The target is a glyoxalase from Hyphomonadaceae.

Target sequence: MIGYQMVGTNDVHKAVEFYNQLMPVLGAKPAMKFGEHGQGYAFASGQLFAVNTPGNKEPATIGNGQMTAFKVDSPEIVAAAHAKALELGGTCEGEPGPRGEFGDFSYFRDLDGNKLAVFYMKG

Starting nanobody, numbered sequentially along the chain: EVQLVESGGGLVQPGRSLTLSCAASGFTIILFYVGWYRQAPGKQRELVAAILGGDPTYADSVKGRFTISRDNAKNSIYLQMNSLRPEDTALYYCAAMDLTSGEIYWGQGTQVTVSS

Co-folded model of the target and the binder:
Amino acid sequence: MIGYQMVGTNDVHKAVEFYNQLMPVLGAKPAMKFGEHGQGYAFASGQLFAVNTPGNKEPATIGNGQMTAFKVDSPEIVAAAHAKALELGGTCEGEPGPRGEFGDFSYFRDLDGNKLAVFYMKG
Amino acid sequence: EVQLVESGGGLVQPGRSLTLSCAASGFTIILFYVGWYRQAPGKQRELVAAILGGDPTYADSVKGRFTISRDNAKNSIYLQMNSLRPEDTALYYCAAMDLTSGEIYWGQGTQVTVSS
């Protein structure tokens, strides 16, 4: 089980504004503030997601081939998260909807270009 | 070249068993949501079983009778079909969904016919 996931940003204020509005749609709440360096969010299950400036104080970069996927409880949340992210200035990487009968999936990038997915699977 | 090749279909009597195999090439199945679909004549393709990591799911009509498994070393997916019924007669497809894009790759299918 992944205990926490972190993504980097080069504009903490914009990133925190983005994730403060997105993360509640996914069922997470602000949990820990890292001052000027970022913000953490907690799911009821105990896992954490965070956005912050890199610890080595170099500019944040996108890890090519990296993606964070959030499992949610309904197709409506899959669509709502994608719509919210785009409303906040994110970029579409795959419209919400079914992928065969595997489940409902949506894909997008945050303001720093970090790739995210939201998905629902029956069962 | 991404390919999925099914084998193991055939004509069997009700109550018997079959094992379907799907060999994947051009990609490694560990990063894919993989499954078996089926399409009976005049019907839409439906999910039979799928597995993400070690977590399988099944259609209600096959629960307790069918078992999906994967062998990452052989890059292969299996469907063990027990207690077969005439209603299981269909063309069975192996499918793999790329987790990073949602794109689904399909095999050509293998026919299973359950008849007395």
């Amino acid at each position: 089980m992944i205990g926490y996931q972190m993504v980097g940003t080069n504009d903490v204020h914009k990133a925190v504004e983005f994730y403060n509005q997105l993360m509640p749609v996914l069922g997470a709440k602000p949990a820990m503030k890292f001052g000027e360096h970022g913000q953490g969010y907690a799911f009821a299950s105990g896992q954490l997601f965070a956005v912050n400036t890199p610890g080595n104080k170099e500019p944040a970069t996108i890890g090519n081939g990296q993606m964070t996927a959030f499992k949610v409880d309904s197709p409506e949340i899959v669509a709502a998260a994608h719509a919210k992210a785009l409303e906040l200035g994110g970029t579409c990487e795959g419209e919400p909807g079914p992928r065969g009968e595997f489940g409902d999936f949506s894909y997008f990038r945050d303001l720093d270009g970090n790739k995210l997915a939201v998905f629902y699977m029956k069962g | 070249e991404v390919q999925l090749v099914e084998s193991g279909g055939g004509l069997v009597q009700p109550g018997r068993s079959l094992t379907l195999s799907c060999a994947a090439s051009g990609f490694t199945i560990i990063l894919f949501y993989v499954g078996w679909y089926r399409q009976a004549p005049g019907k839409q393709r439906e999910l039979v079983a799928a597995i993400l990591g070690g977590d399988p799911t099944y259609a209600d009509s096959v629960k307790g009778r069918f078992t999906i498994s994967r062998d990452n070393a052989k890059n292969s997916i299996y469907l063990q079909m027990n207690s077969l019924r005439p209603e299981d007669t269909a063309l069975y497809y192996c499918a793999a969904m790329d987790l990073t894009s949602g794109e689904i790759y399909w095999g050509q299918g293998t026919q299973v016919t359950v008849s007395s």

All structures and binding outcomes here are computed predictions, not laboratory measurements.

## Variant 1: T100Y

Does T100Y, in the binder's CDR3, favour binding or disfavour it? It is predicted to favour it, so this variant becomes the incumbent, the best design so far and the base for further mutations.

Thr100 offers only a backbone hydrogen bond to target Lys115. Tyrosine keeps that bond and lays its ring against target Gly65, Met67 and Lys115. The added buried surface probably outweighs what binder Tyr37 loses: its packing against target Glu101 and its hydrogen bond to the Phe102 backbone.

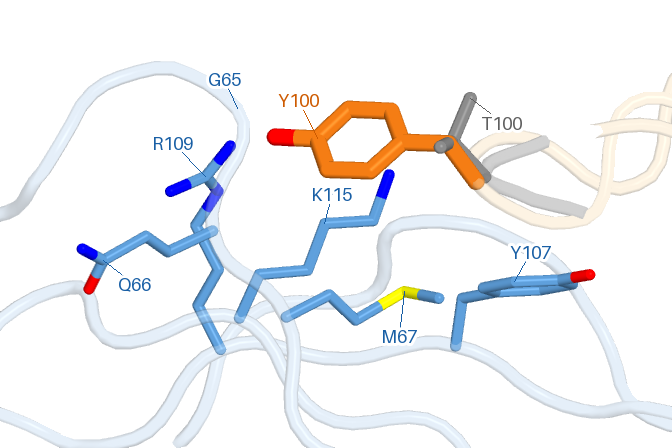
T100Y, with the old side chain in gray, the new one in orange and target residues, including Gly65, Met67 and Lys115, in blue. Only one of the repeated predictions is pictured each time, with dashes for its possible hydrogen bonds; the description keeps to bonds found in a majority of the models.

## Variant 2: A50I

Does A50I, in CDR2, reduce the binder's affinity for the target? Yes, it reduces the predicted affinity, and the incumbent keeps Ala50.

Both side chains touch target Phe102. With isoleucine, binder Tyr37 regains contact with target Glu101, but binder Leu47 loses its backbone hydrogen bond to that glutamate. The branched side chain may take up enough room to shift this target loop.

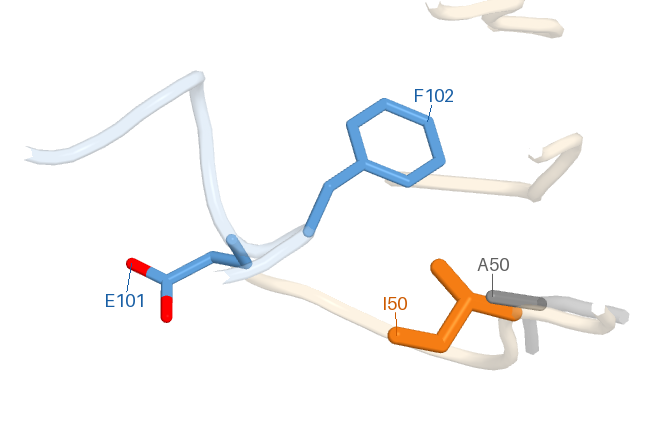
A50I beside target Glu101 and Phe102.

## Variant 3: T57R/S101N

What impact does T57R/S101N have on binding strength? Predicted binding strength increases, and both mutations join the incumbent.

In CDR2, Thr57 has no lasting contact with the target, whereas the longer Arg57 donates hydrogen bonds to the backbone of target Glu101 and Phe102. In CDR3, position 101 only grazes target Tyr107 and Lys115, before and after. Arginine looks the likelier contributor, but neither mutation is tested alone.

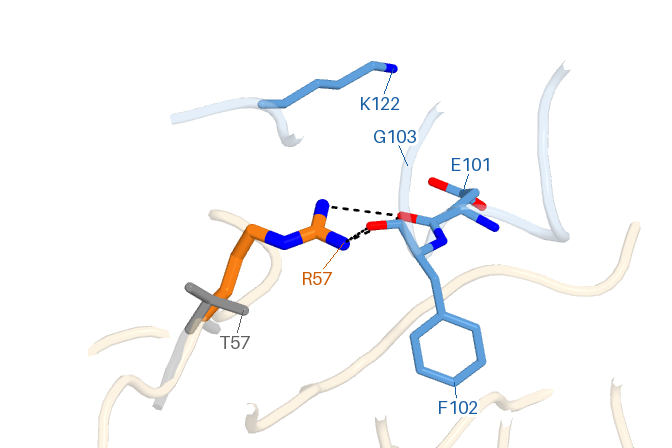
T57R with target Glu101, Phe102, Gly103 and Lys122.

## Variant 4: G35P

Suppose G35P is swapped into CDR1. Would that be an upgrade for binding? No, it is predicted to be a large downgrade, and Gly35 stays.

Glycine scarcely meets target Phe102, while proline presses against it. Binder Tyr37 trades its hydrogen bond to the target's Glu101 backbone for packing, and binder Arg45 gains a salt bridge to that glutamate. Binder Leu47 and Tyr33 lose their packing against target Glu101 and Met121, respectively. Proline probably crowds the phenylalanine and may also distort the binder's backbone.

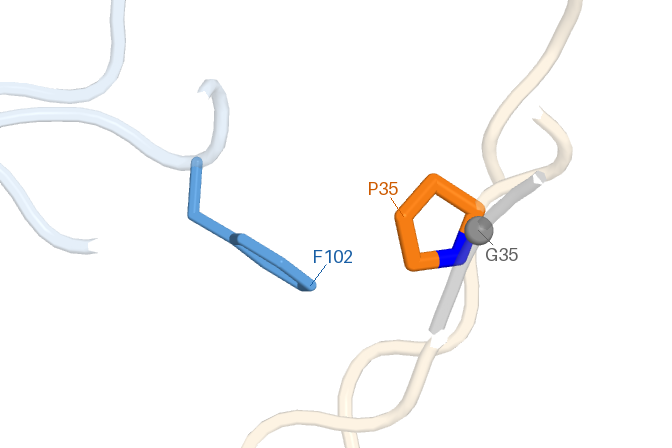
G35P next to target Phe102.

## Variant 5: Y33T

Is the effect of Y33T, in CDR1, on affinity positive, negative or null? The computed effect is negative, so the incumbent stands.

Tyr33 spans target Phe102 and Met121, but threonine reaches only Phe102. Binder Arg57 also loses its hydrogen bond to the target's Glu101 backbone. A short, polar side chain seems to leave too much of this hydrophobic patch uncovered.

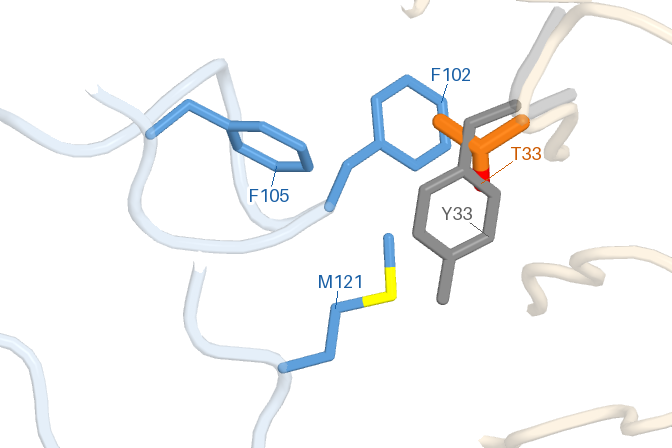
Y33T with target Phe102, Phe105 and Met121.

## Variant 6: N101V

Does N101V, in CDR3, favour binding or disfavour it? Neither, it seems: predicted binding is about the same, and the incumbent keeps Asn101.

Like asparagine, valine only brushes target Tyr107 and Lys115, and it adds a faint contact with Glu93. Elsewhere, binder Tyr37 gains a hydrogen bond to the target's Phe102 backbone and binder Leu99 meets target Phe105, without evident benefit. Position 101 is probably too peripheral for this exchange to matter.

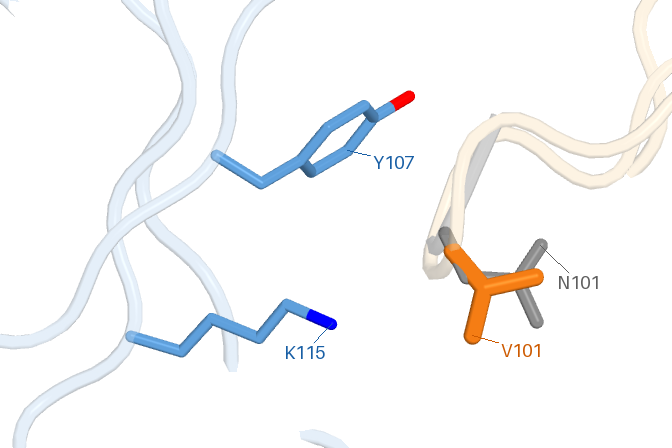
N101V near target Tyr107 and Lys115.

## Variant 7: I104V

Does I104V, in CDR3, reduce the binder's affinity? Yes, modelled affinity falls, and Ile104 is retained.

Both residues rest against target Arg99 and Phe102. Binder Tyr37 even gains contact with target Glu101, and binder Arg57 a hydrogen bond to the target's Lys122 backbone. The contacts do not explain the decline, though valine, one carbon smaller, may fill the space less snugly.

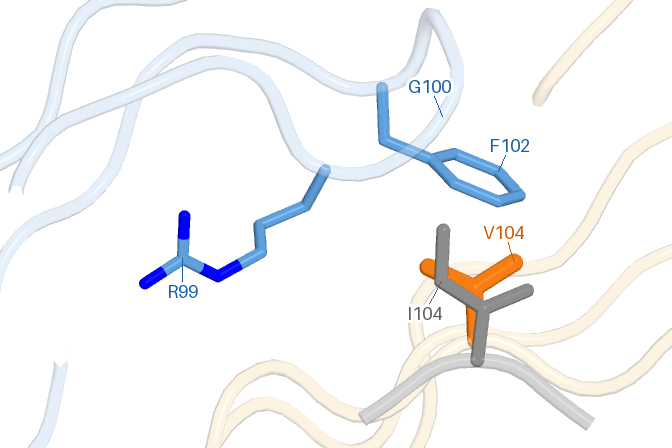
I104V with target Arg99, Gly100 and Phe102.

## Variant 8: G35I

How does G35I, in CDR1, affect binding strength? Predicted binding strength decreases sharply, and the incumbent keeps its glycine.

Isoleucine makes firm contact with target Phe102, which glycine hardly touches, but binder Tyr37 and Ala50 lose their packing against that ring. Binder Leu47 no longer rests against target Glu101, although binder Arg45 forms a salt bridge with it. Together with G35P, this suggests that glycine leaves a hollow that the target's phenylalanine needs.

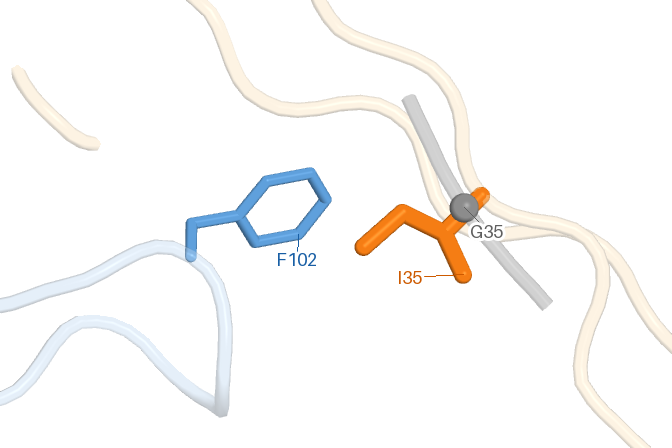
G35I next to target Phe102.

## Variant 9: M97V/G102Q

Suppose CDR3 takes on M97V/G102Q. Would that be an upgrade for binding? No, the prediction is a large downgrade, and neither mutation is kept.

In the incumbent, Met97 lies against target Arg99, Phe102 and Phe105, and the binder's Gly102 backbone hydrogen-bonds to target Tyr107. The variant cannot be placed reliably on the target, so its contacts are unknown. Valine may be too short, or glutamine too bulky, but their effects cannot be separated here.

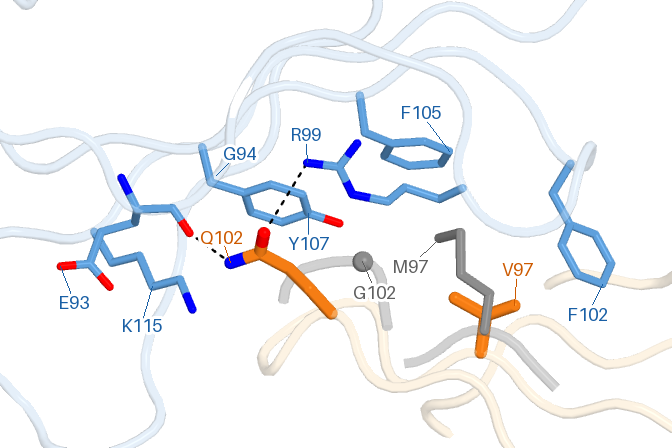
M97V/G102Q among target residues including Arg99, Phe102, Phe105 and Tyr107.

## Variant 10: R57Y/M97Q

Is the effect of R57Y/M97Q on affinity positive, negative or null? It is predicted to be negative, leaving the incumbent unchanged.

Tyr57 gives up arginine's hydrogen bonds to the target's Glu101 and Phe102 backbone and merely skims Lys122 and Gly123. Gln97 keeps methionine's target neighbours, Arg99, Phe102 and Phe105, but sets a polar amide against the aromatic rings. Either mutation could account for the loss.

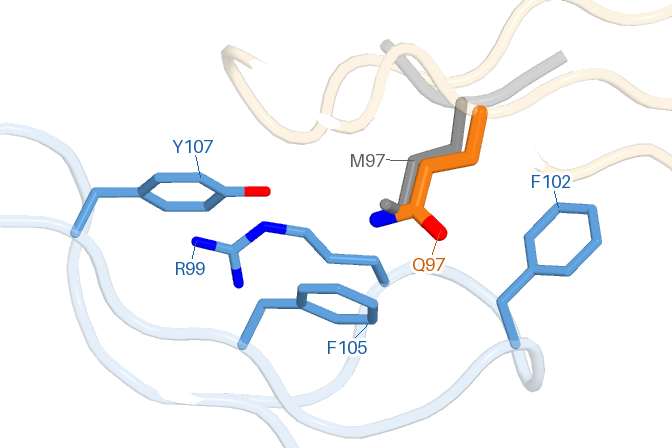
M97Q with target Arg99, Phe102, Phe105 and Tyr107.

## Variant 11: I104E

Does I104E favour binding or disfavour it? The prediction is that it disfavours it, so Ile104 remains.

Glutamate still lies along target Arg99 and adds a hydrogen bond to the target's Gly100 backbone, but it loses isoleucine's contact with Phe102. No salt bridge to the arginine appears. As with I104V, a full hydrophobic fit seems to be what counts here.

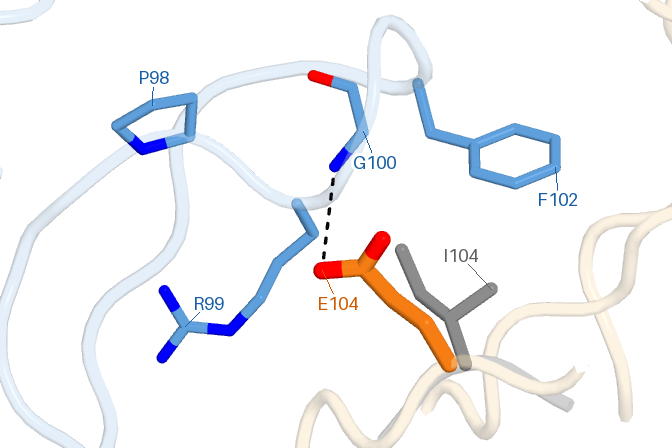
I104E with target Pro98, Arg99, Gly100 and Phe102.

## Variant 12: Y33W

Does Y33W reduce the binder's affinity for the target? Yes, it lowers the computed affinity, and the mutation is dropped.

Tryptophan keeps tyrosine's contacts with target Phe102 and Met121 and extends to Phe105 and Phe119. Binder Arg57, meanwhile, comes to lie against target Met121 and loses its hydrogen bond to the Glu101 backbone. The large, rigid ring may cover the patch at the cost of displacing its neighbours.

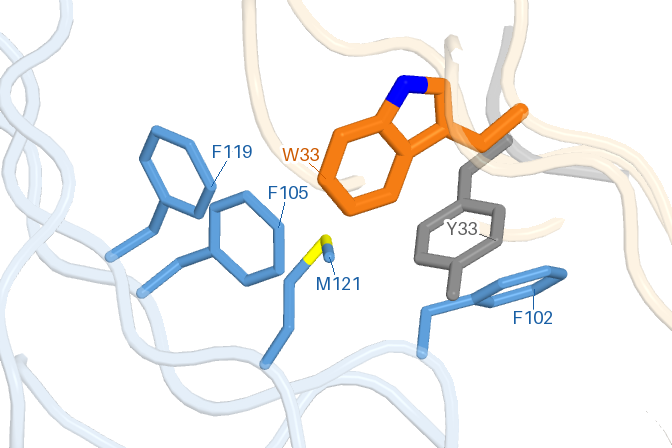
Y33W with target Phe102, Phe105, Phe119 and Met121.

## Variant 13: M97L/Y100V

What does M97L/Y100V do to binding strength? Modelled binding strength decreases, and the incumbent keeps Met97 and Tyr100.

Leu97 preserves the contacts with target Arg99, Phe102 and Phe105. Val100 retains the backbone hydrogen bond to target Lys115 but forfeits tyrosine's packing against Gly65, Met67 and Lys115. That loss is a plausible cause, given the result of T100Y, though leucine may also contribute.

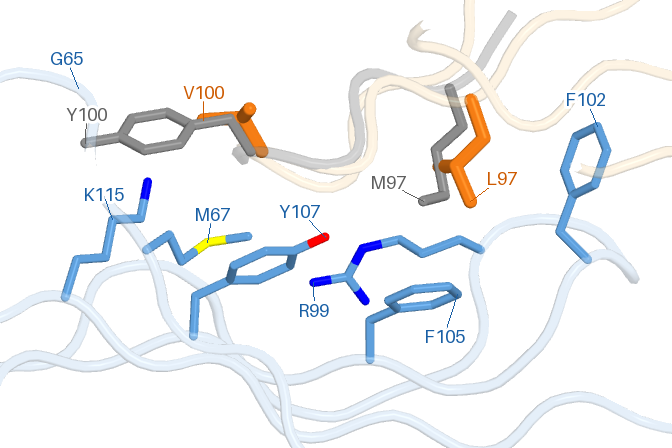
M97L/Y100V among target residues including Gly65, Met67, Arg99, Phe102, Phe105 and Lys115.

## Variant 14: L99Y

Suppose L99Y is swapped into CDR3. Would that be an upgrade for binding? No, a steep downgrade is predicted, and Leu99 stays.

Either residue hydrogen-bonds through its backbone to target Tyr107. In the variant, binder Tyr33 also reaches target Phe105, and binder Leu52 reaches target Phe102. These contacts do not account for the drop; perhaps the loop accommodates an aromatic ring poorly here.

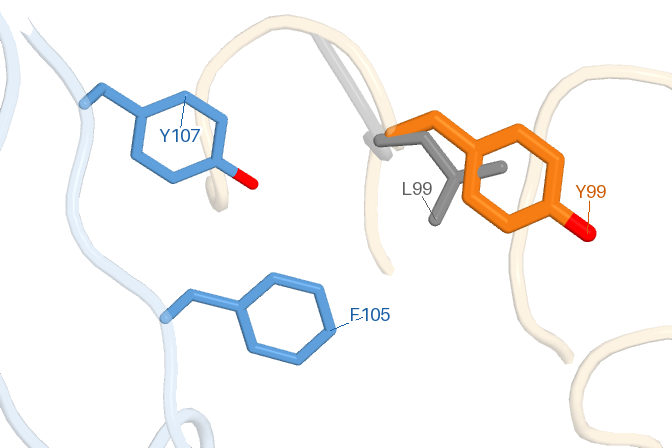
L99Y beside target Phe105 and Tyr107.

## Variant 15: G102N

Is the effect of G102N, in CDR3, on affinity positive, negative or null? The predicted effect is strongly negative, and the incumbent keeps Gly102.

Asparagine hydrogen-bonds to target Arg99 and leans on both Arg99 and Tyr107, but glycine's backbone hydrogen bond to Tyr107 disappears. A side chain here probably blocks the close approach or backbone shape that glycine allows. This would also fit the result of M97V/G102Q.

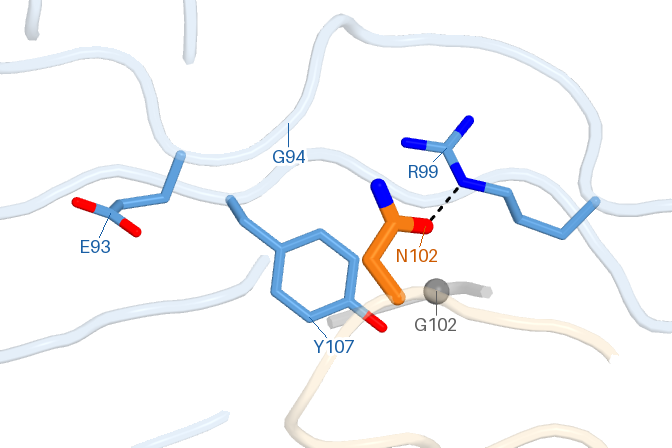
G102N with target Glu93, Gly94, Arg99 and Tyr107.

## Variant 16: L31G

Does L31G, in CDR1, favour binding or disfavour it? It is computed to favour it, and Gly31 enters the incumbent.

Neither leucine nor glycine makes a persistent contact with the target, and the only change at the interface is that binder Tyr37 settles against target Glu101. That contact also appears in poorer variants, so it explains little. Glycine may act indirectly by letting CDR1 relax.

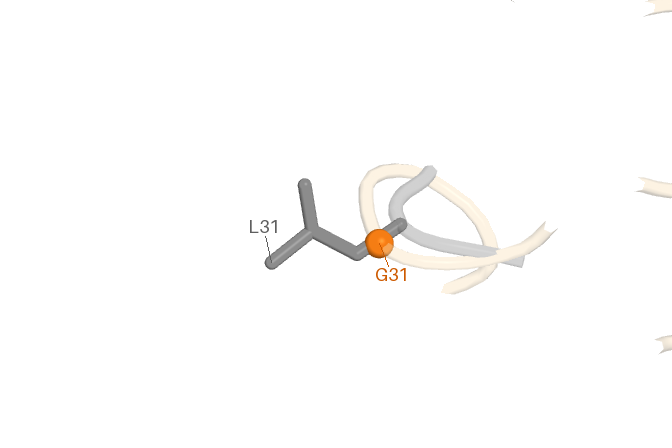
L31G, with no target residue close enough to be drawn.

## Variant 17: Y33M

Does Y33M reduce the binder's affinity? No, it raises the predicted affinity, and this variant becomes the incumbent.

Methionine keeps tyrosine's contacts with target Phe102 and Met121 and adds Phe105. Tryptophan also reaches Phe105, so reach alone is not enough. A slim, flexible, nonpolar chain probably moulds to a patch for which threonine is too short and tryptophan too bulky, though those two are tested without Gly31.

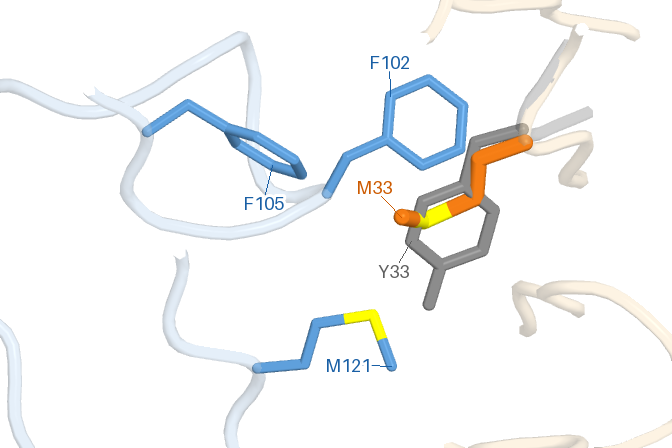
Y33M with target Phe102, Phe105 and Met121.

## What this target wants

The best design overall carries L31G/Y33M/T57R/T100Y/S101N. It is predicted to bind far better than the starting nanobody, with a confidently modelled interface.

Final sequence: EVQLVESGGGLVQPGRSLTLSCAASGFTIIGFMVGWYRQAPGKQRELVAAILGGDPRYADSVKGRFTISRDNAKNSIYLQMNSLRPEDTALYYCAAMDLYNGEIYWGQGTQVTVSS

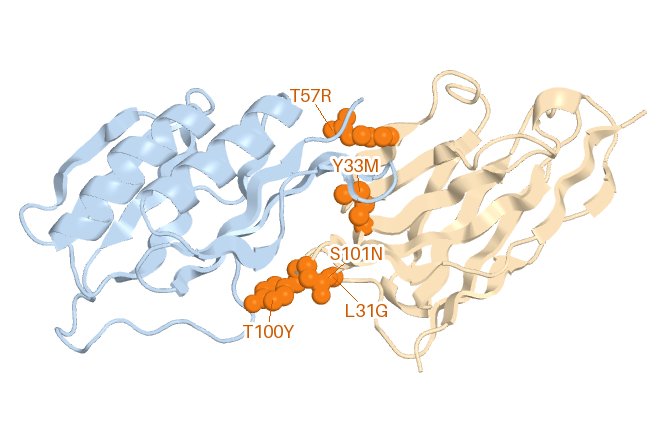
The final complex, with the target in pale blue, the binder in pale orange and the side chains that differ from the start as orange spheres.

The predictions favour a hydrophobic cradle for target Phe102, lined by binder Met33, Tyr37, Ala50, Ala95, Met97 and Ile104. They prefer glycine at binder position 35 and alanine at 50, apparently to leave room for the ring, with a flexible nonpolar chain at 33 and a full-sized hydrophobic one at 104. Methionine is the safest choice at 97, although its replacements are tested only alongside other mutations. Nearby, the binder's framework residues Tyr37 and Leu47 hydrogen-bond to target Glu101, while binder Met33 and Leu52 cover target Met121.

Along CDR3, the predictions favour backbone hydrogen bonds from binder Leu99 and Gly102 to target Tyr107, and an aromatic ring at binder position 100 against target Gly65, Met67 and Lys115. Binder position 101 appears tolerant. Arg57 belongs to a favourable pair of mutations, but its hydrogen bonds are not among the final design's contacts, so its role is uncertain.

The predictions disfavour replacing the binder's Gly35 or Gly102, adding bulk at 50 or 99, shortening or charging 104, and placing a very short or very large side chain at 33. On this target, a side chain that fits its space appears to matter more than one that adds contacts.